The target was thioredoxin, a small redox protein, with this sequence: MSVINVDDKSFNEKILNSKEPVLCDFWAEWCGPCKQIAPILKELAEEYSEKIKIAKINIDENPEIPSKYGIMSIPTLILFNKGQMVGTQIGLLEKSFLASWIDENI

The starting design was a helical minibinder of 83 residues: DEEILRAYAEEAERKKKEVLEKAEREGINVPELHQSSEAADALFLVKRSLYEVKEATMENVEAKMREFERRLEEFWETLEELR

Here is the predicted structure of the unmutated complex.
Amino acid sequence: MSVINVDDKSFNEKILNSKEPVLCDFWAEWCGPCKQIAPILKELAEEYSEKIKIAKINIDENPEIPSKYGIMSIPTLILFNKGQMVGTQIGLLEKSFLASWIDENI
Amino acid sequence: DEEILRAYAEEAERKKKEVLEKAEREGINVPELHQSSEAADALFLVKRSLYEVKEATMENVEAKMREFERRLEEFWETLEELR
């Protein structure tokens, strides 16, 4: 399972209305730490392929959703389950920490 | 009222462009500074506040513009500290 691209228009359908929990990565091309976490998220998408979806939203191209959720820093990872925010992580994080955090909240 | 709101949005966009062009002229490599989480956050907040100016109403556009200008100044200060 690859990381799914979402935009302002598809966010509700792909994230909030998802039957599976979704981890959403708020990122931008010019953000170095965002690029450093990207391969970690790709690995997790494969490892959790039937447990969660992993999505990303480019905040340069899609300003509406970041404004709605009051995103103040990137990368920001928000875990959604059944349409509700169940957790938020900010900044560059290790794979093992993210995996444990995901397990605790799904 | 749409002309006034459009003028604010255009001015905000122009100011952002001027700061980025000034950074380039002074030899500040913005992509390398984006490795800094402080620089990335500052630029993100400039871009988010610009969006908020573009979505403003006549009631709040002046406040949104002041916030954008503050974020832009903080971004420049961050670049100066990191150069």

The site lay around thioredoxin's W30, C31, G32 and P33. Target loops supplied much of its nonpolar surface, including W30, I59, I71, M72, I74, P75 and L92, along with the acidic D60, the hydroxyl of S73 and the glycines G70 and G91. Helical parts of the target added Q36, P63, E64, P66 and S67.

Nothing here was measured: the structures were predictions, and the effect of each replacement was inferred from how a computational model rated the interface. Each step made one replacement in the incumbent, the best binder up to that point. The first incumbent was the starting design, which the model could not place on the target with confidence.

Step 1 made the replacement F44V in the binder's third helix, and the variant ranked worse. Valine offers less nonpolar surface than phenylalanine, and its branch next to the backbone suits a helix poorly. The shape of the phenyl ring may have mattered, but neither design had a reliable pose in which to check.

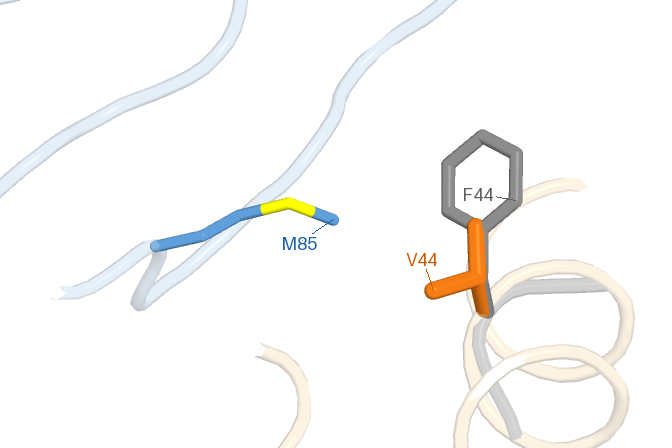
F44V near target M85, with the old binder laid onto the new pose, the old side chain in gray, the new one in orange and the target in blue. In every panel, a dashed line is a polar contact in that particular model; the text counts only contacts that most of the models share.

In step 2, D41H, also in helix 3, left the binder less likely to bind, by the model. A short, negatively charged side chain had become a larger, mostly neutral ring with different hydrogen-bonding geometry. Loss of the carboxylate was a possible cause, although the docking was uncertain both before and after.

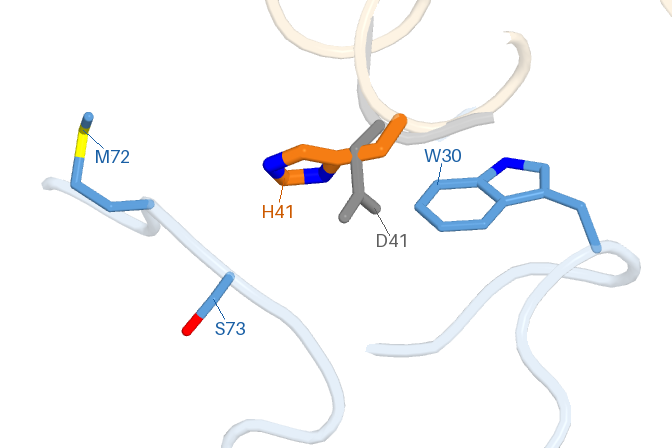
D41H beside target W30, M72 and S73, with the old binder superimposed on the new pose.

Step 3 tried Y51N, farther along the same helix, and it ranked lower than the starting design. Asparagine can form hydrogen bonds, as tyrosine can, but lacks its reach and broad aromatic face. With neither binder securely placed, no particular contact could be blamed.

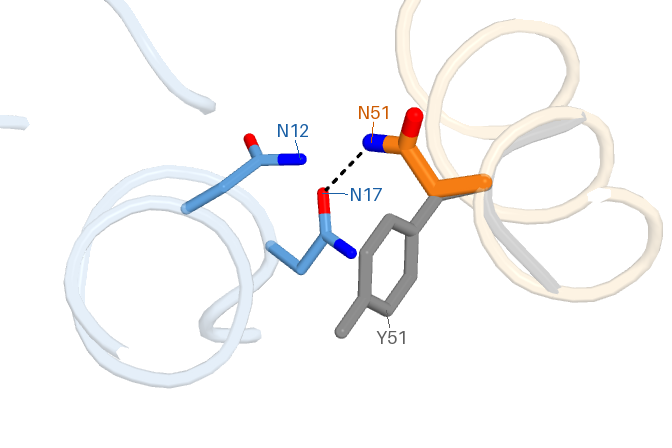
Y51N and target N12 and N17, with the old binder overlaid on the new pose.

L43S followed in step 4 and also ranked worse. It exchanged a nonpolar, helix-favoring residue in helix 3 for a small polar one. That could have cost packing within the binder or against the target, and the poses were too doubtful to tell which.

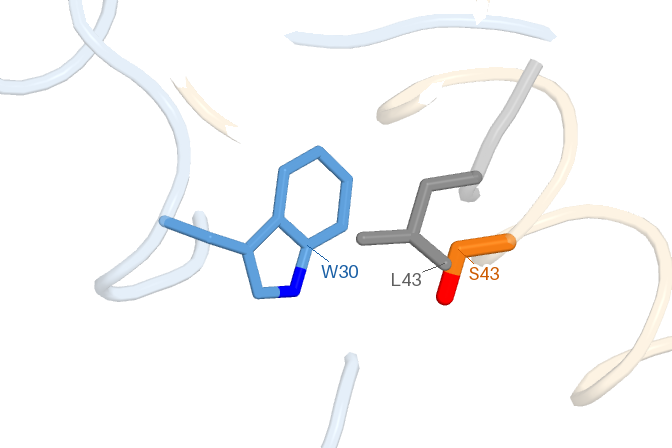
The L43S replacement shown with target W30.

With L45F, step 5 lowered the ranking. This helix 3 position stayed hydrophobic, but a branched aliphatic side chain became a larger, flat ring. Size or shape may therefore have mattered, though neither design yielded trustworthy contacts.

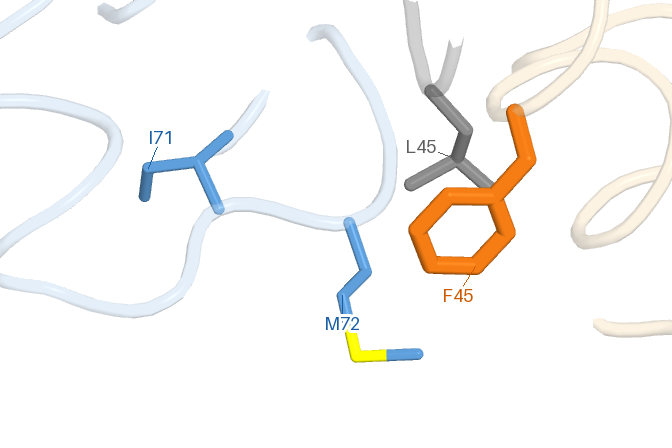
L45F alongside target I71 and M72.

Step 6 introduced A40F into helix 3, and the model judged the variant less likely to bind. A phenyl ring needs much more room than alanine's methyl group, so crowding was a reasonable guess. The binder's position on the target remained unresolved.

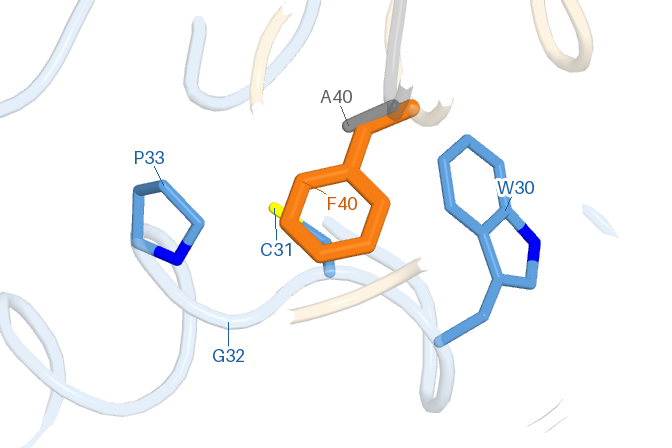
A40F with target W30, C31, G32 and P33.

Step 7 tested A40Y at the same position, and it too ranked below the incumbent. Adding a hydroxyl to the ring produced no dependable pose either. Together, the two aromatic replacements suggested that their shared bulk was the difficulty.

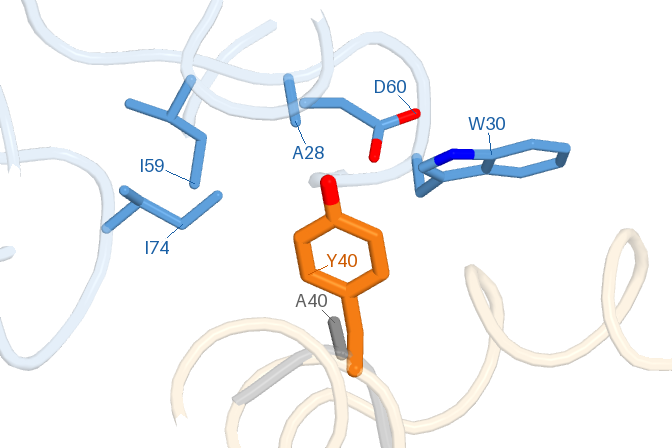
A40Y among target A28, W30, I59, D60 and I74, with the old binder laid onto the new pose.

E52H, in step 8, ranked worse. Toward the end of helix 3, it traded a flexible acidic side chain for a stiffer imidazole ring. Glutamate's charge or reach may have been useful, but the uncertain docking of both designs left the cause open.

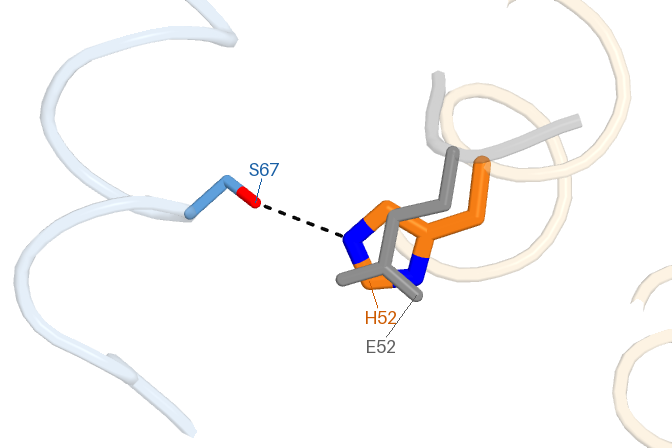
E52H shown with target S67.

Step 9 returned to binder position 51 with Y51F, which ranked lower. The ring stayed and only the hydroxyl was removed, whereas Y51N had kept polarity and lost the ring. The pair implied that the position benefited from both features of tyrosine, although no reliable pose supported that reading.

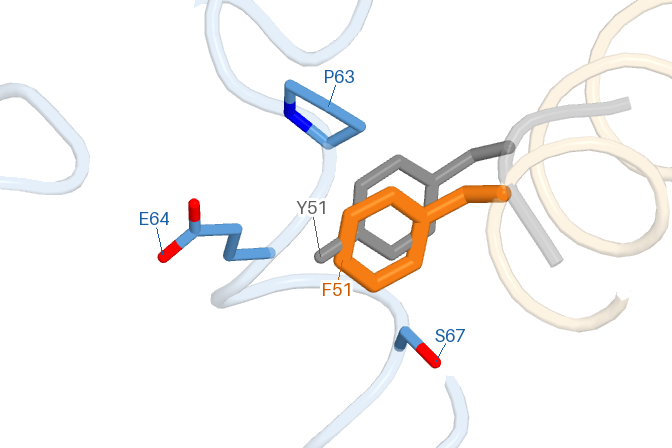
Y51F beside target P63, E64 and S67.

In step 10, F44W made binding less likely, by the model, and the placement stayed ambiguous. Tryptophan preserved aromatic character while adding a second ring and a polar NH group. Since the smaller valine had also lost ground, binder position 44 appeared to prefer the dimensions of phenylalanine.

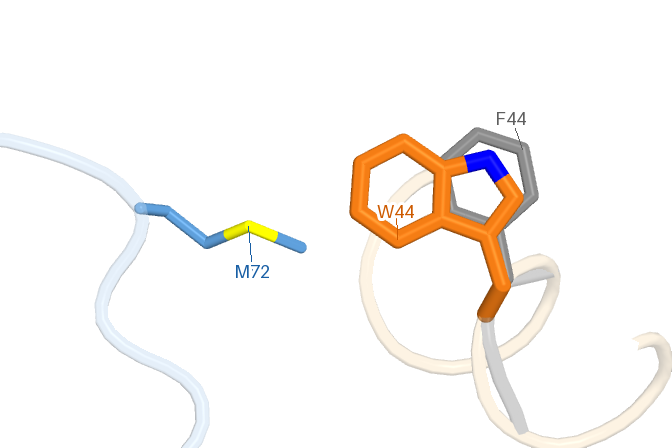
F44W and target M72, with the old binder superimposed on the new pose.

Step 11 made R48M in helix 3, and the ranking fell. Methionine resembles the long aliphatic stem of arginine but lacks its charged, hydrogen-bond-donating tip. The result hinted that the tip was useful, though neither structure was certain enough to identify a partner for it.

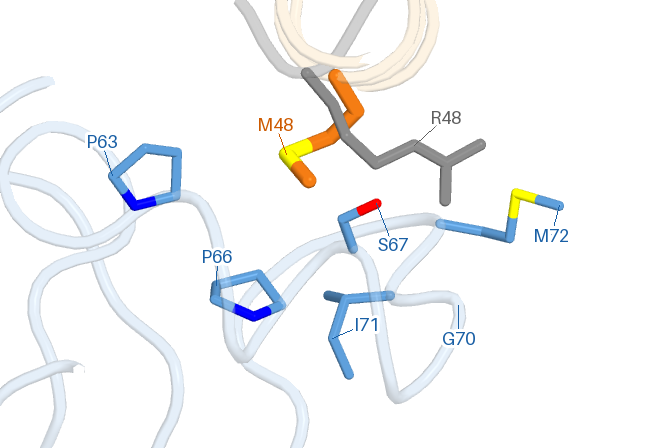
R48M with target P63, P66, S67, G70, I71 and M72.

D41I, the replacement in step 12, ranked worse than the incumbent. Isoleucine's side chain cannot form hydrogen bonds, and it did nothing to settle the docking. Histidine and isoleucine had now both fallen short of aspartate, consistent with a preference for a small acidic residue at binder position 41.

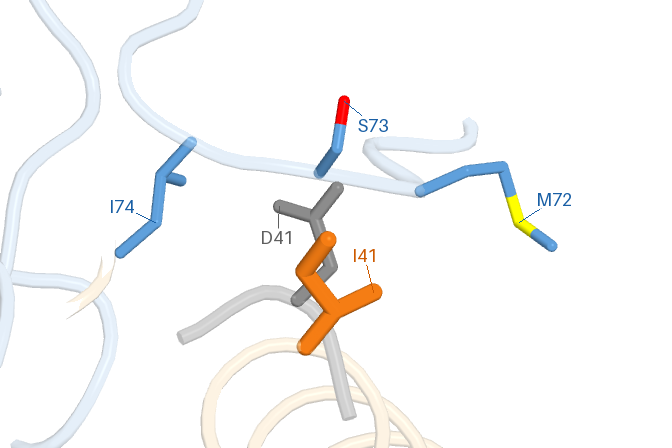
D41I alongside target M72, S73 and I74.

Step 13 tried K47A in helix 3 and gave a lower-ranking design. Alanine favors helices, so the loss of lysine's positive charge or long chain seemed a likelier cause than damage to the helix. Again, there were no dependable contacts to consult, and the starting design remained the incumbent.

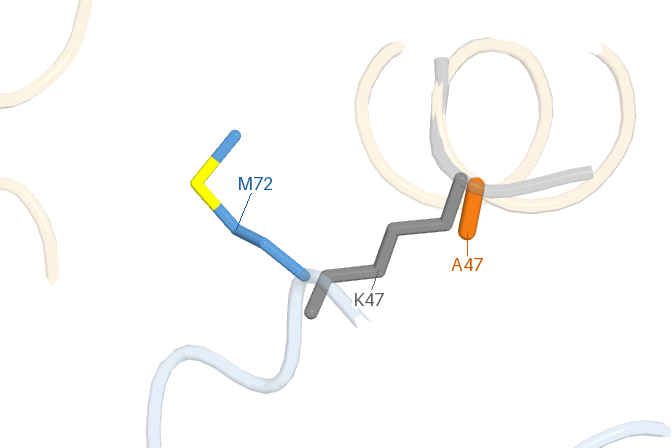
K47A and target M72, with the old binder overlaid on the new pose.

Step 14 made R71Y in helix 4, and the variant ranked better, becoming the incumbent. The model could now place the binder on the target, yet the new tyrosine only grazed target M72. So faint a contact did not explain the gain. Exchanging a flexible, charged side chain for an aromatic one may have acted indirectly, perhaps through the packing of the binder's own helices.

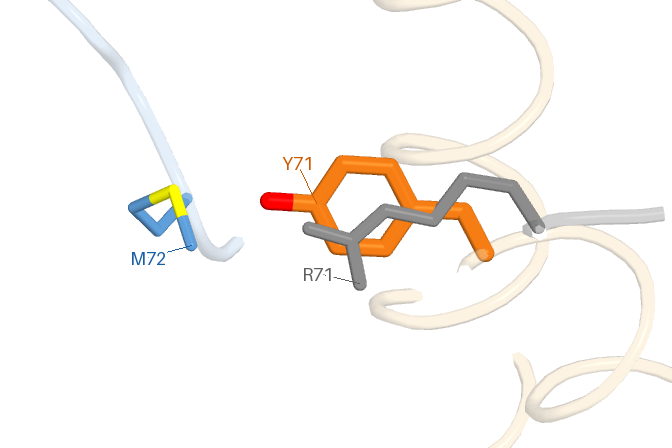
The binder's R71Y replacement shown with target M72.

In step 15, S37L was added to the R71Y design, and the result ranked far higher. Near the start of helix 3, serine had made only glancing contact with target P33. Leucine packed against both P33 and G91 of the target. A proline ring presents a nonpolar face, and glycine leaves its backbone open to approach, so a longer hydrophobic side chain probably covered a surface that serine could scarcely reach. The new incumbent carried both replacements.

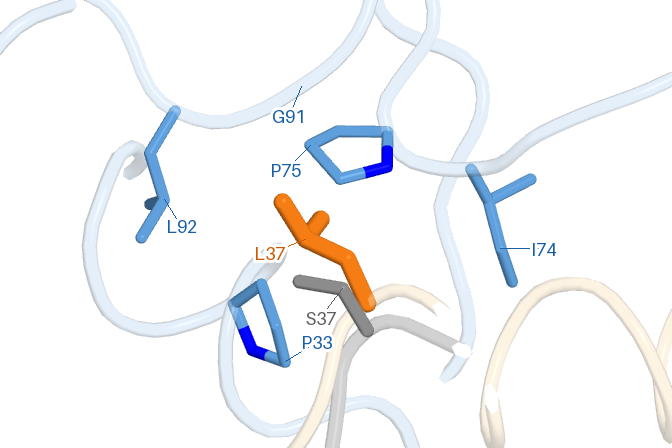
S37L among target P33, I74, P75, G91 and L92.

Step 16 introduced L43F, which left the binder far less likely to bind, by the model. In the incumbent, L43 rested against target W30; with phenylalanine, the binder could no longer be placed reliably. Two aromatic rings can pack well together, but only when spacing and orientation allow it. Given the earlier loss with serine, this position seemed to need leucine's shape as well as its nonpolar character. L43 was retained.

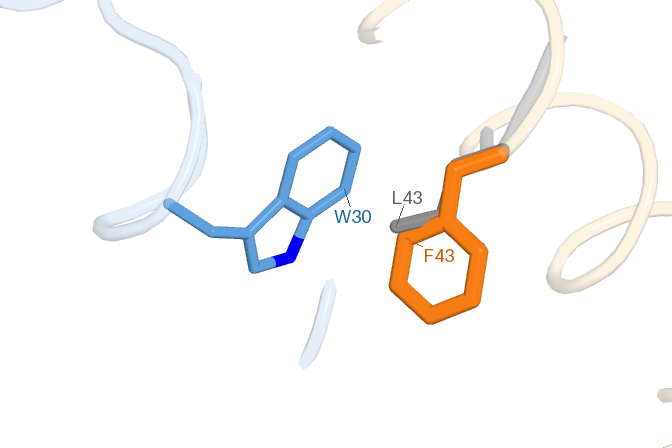
L43F beside target W30.

H34L, in helix 2, came in step 17 and ranked far better than the incumbent. Histidine had packed against target W30 while its backbone formed a hydrogen bond with the backbone of target G32. Leucine kept both interactions, so a change of partners could not account for the improvement. One plausible explanation was that leucine fitted the indole ring of the target's W30 more closely, or covered it without the cost of stripping water from histidine's polar nitrogens. H34L was carried forward with S37L and R71Y.

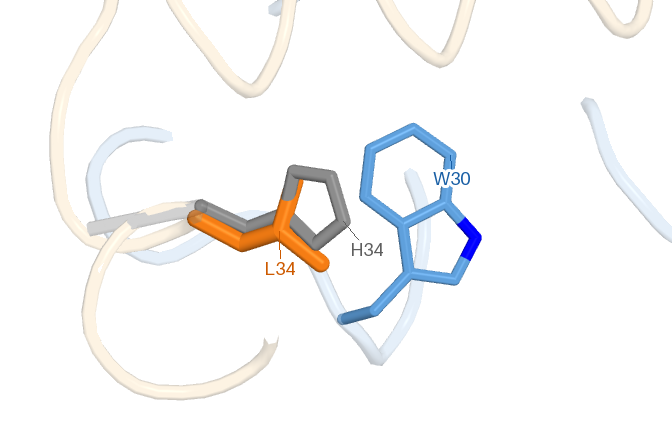
H34L shown with target W30.

Step 18 made E52N, and the design ranked far lower, leaving the incumbent in place. Glutamate had both hydrogen-bonded to target S67 and packed against it, whereas the shorter, neutral asparagine kept only the hydrogen bond. Elsewhere, binder F44 lost its packing with target P66, and binder R48 lost its packing with target S67. The replacement may have shifted how helix 3 sat against this part of the target. Together with E52H, it suggested that hydrogen bonding alone was insufficient here, and that glutamate's length or charge also counted.

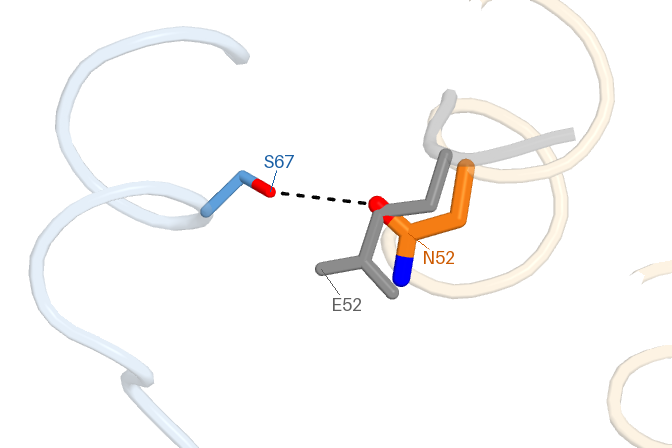
E52N alongside target S67.

The best design overall contained H34L, S37L and R71Y. It ranked far above the starting design, and its interface was predicted with confidence.

Its sequence was: DEEILRAYAEEAERKKKEVLEKAEREGINVPELLQSLEAADALFLVKRSLYEVKEATMENVEAKMREFERYLEEFWETLEELR

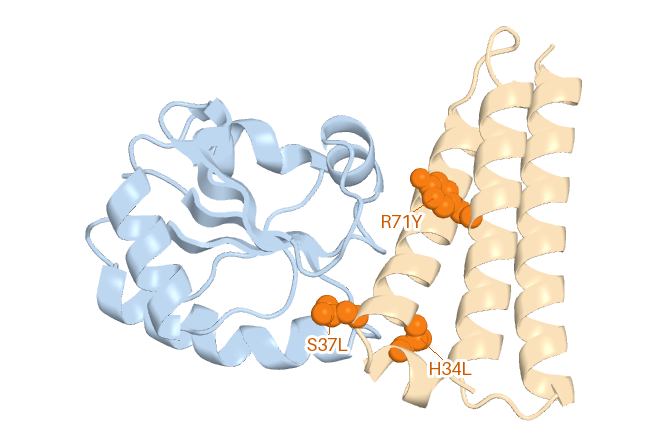
The whole final complex, with the target in pale blue, the binder in pale orange and the side chains that differ from the start as orange spheres.

The predictions favored a binder that laid one helix across the site, with well-fitted nonpolar side chains along it. At the center, binder F44 packed against target I59, P66, I71, M72, S73 and I74, while binder L45 also met target M72. Binder L34 and L43 both lay against target W30, and binder L37 covered target P33 and G91. Binder A40 sat against target C31, a close approach that probably left little room for a ring. Tyrosine was favored over arginine at binder position 71, though it was not among the main interface residues.

Around that core, the predictions favored polar side chains matched to their partners. Binder D41 formed hydrogen bonds with target S73 and the backbone of target I74. Binder K47 lay along target W30 and made a salt bridge with target D60, while binder R48 hydrogen-bonded to the target backbone at G70 and I71. Farther along the helix, binder Y51 packed against target P63, E64 and S67, and binder E52 engaged the same serine. These contacts offered likely reasons, in hindsight, for several of the early losses.

By the model, the changes to avoid were aromatic rings at binder positions 40, 43 and 45, a smaller or larger residue in place of F44, serine at 43, removal of either the ring or the hydroxyl of Y51, and loss of the charged side chains at 41, 47, 48 and 52. What the predictions favored most was keeping those residues intact and placing leucine at binder positions 34 and 37, against the target's W30 and P33.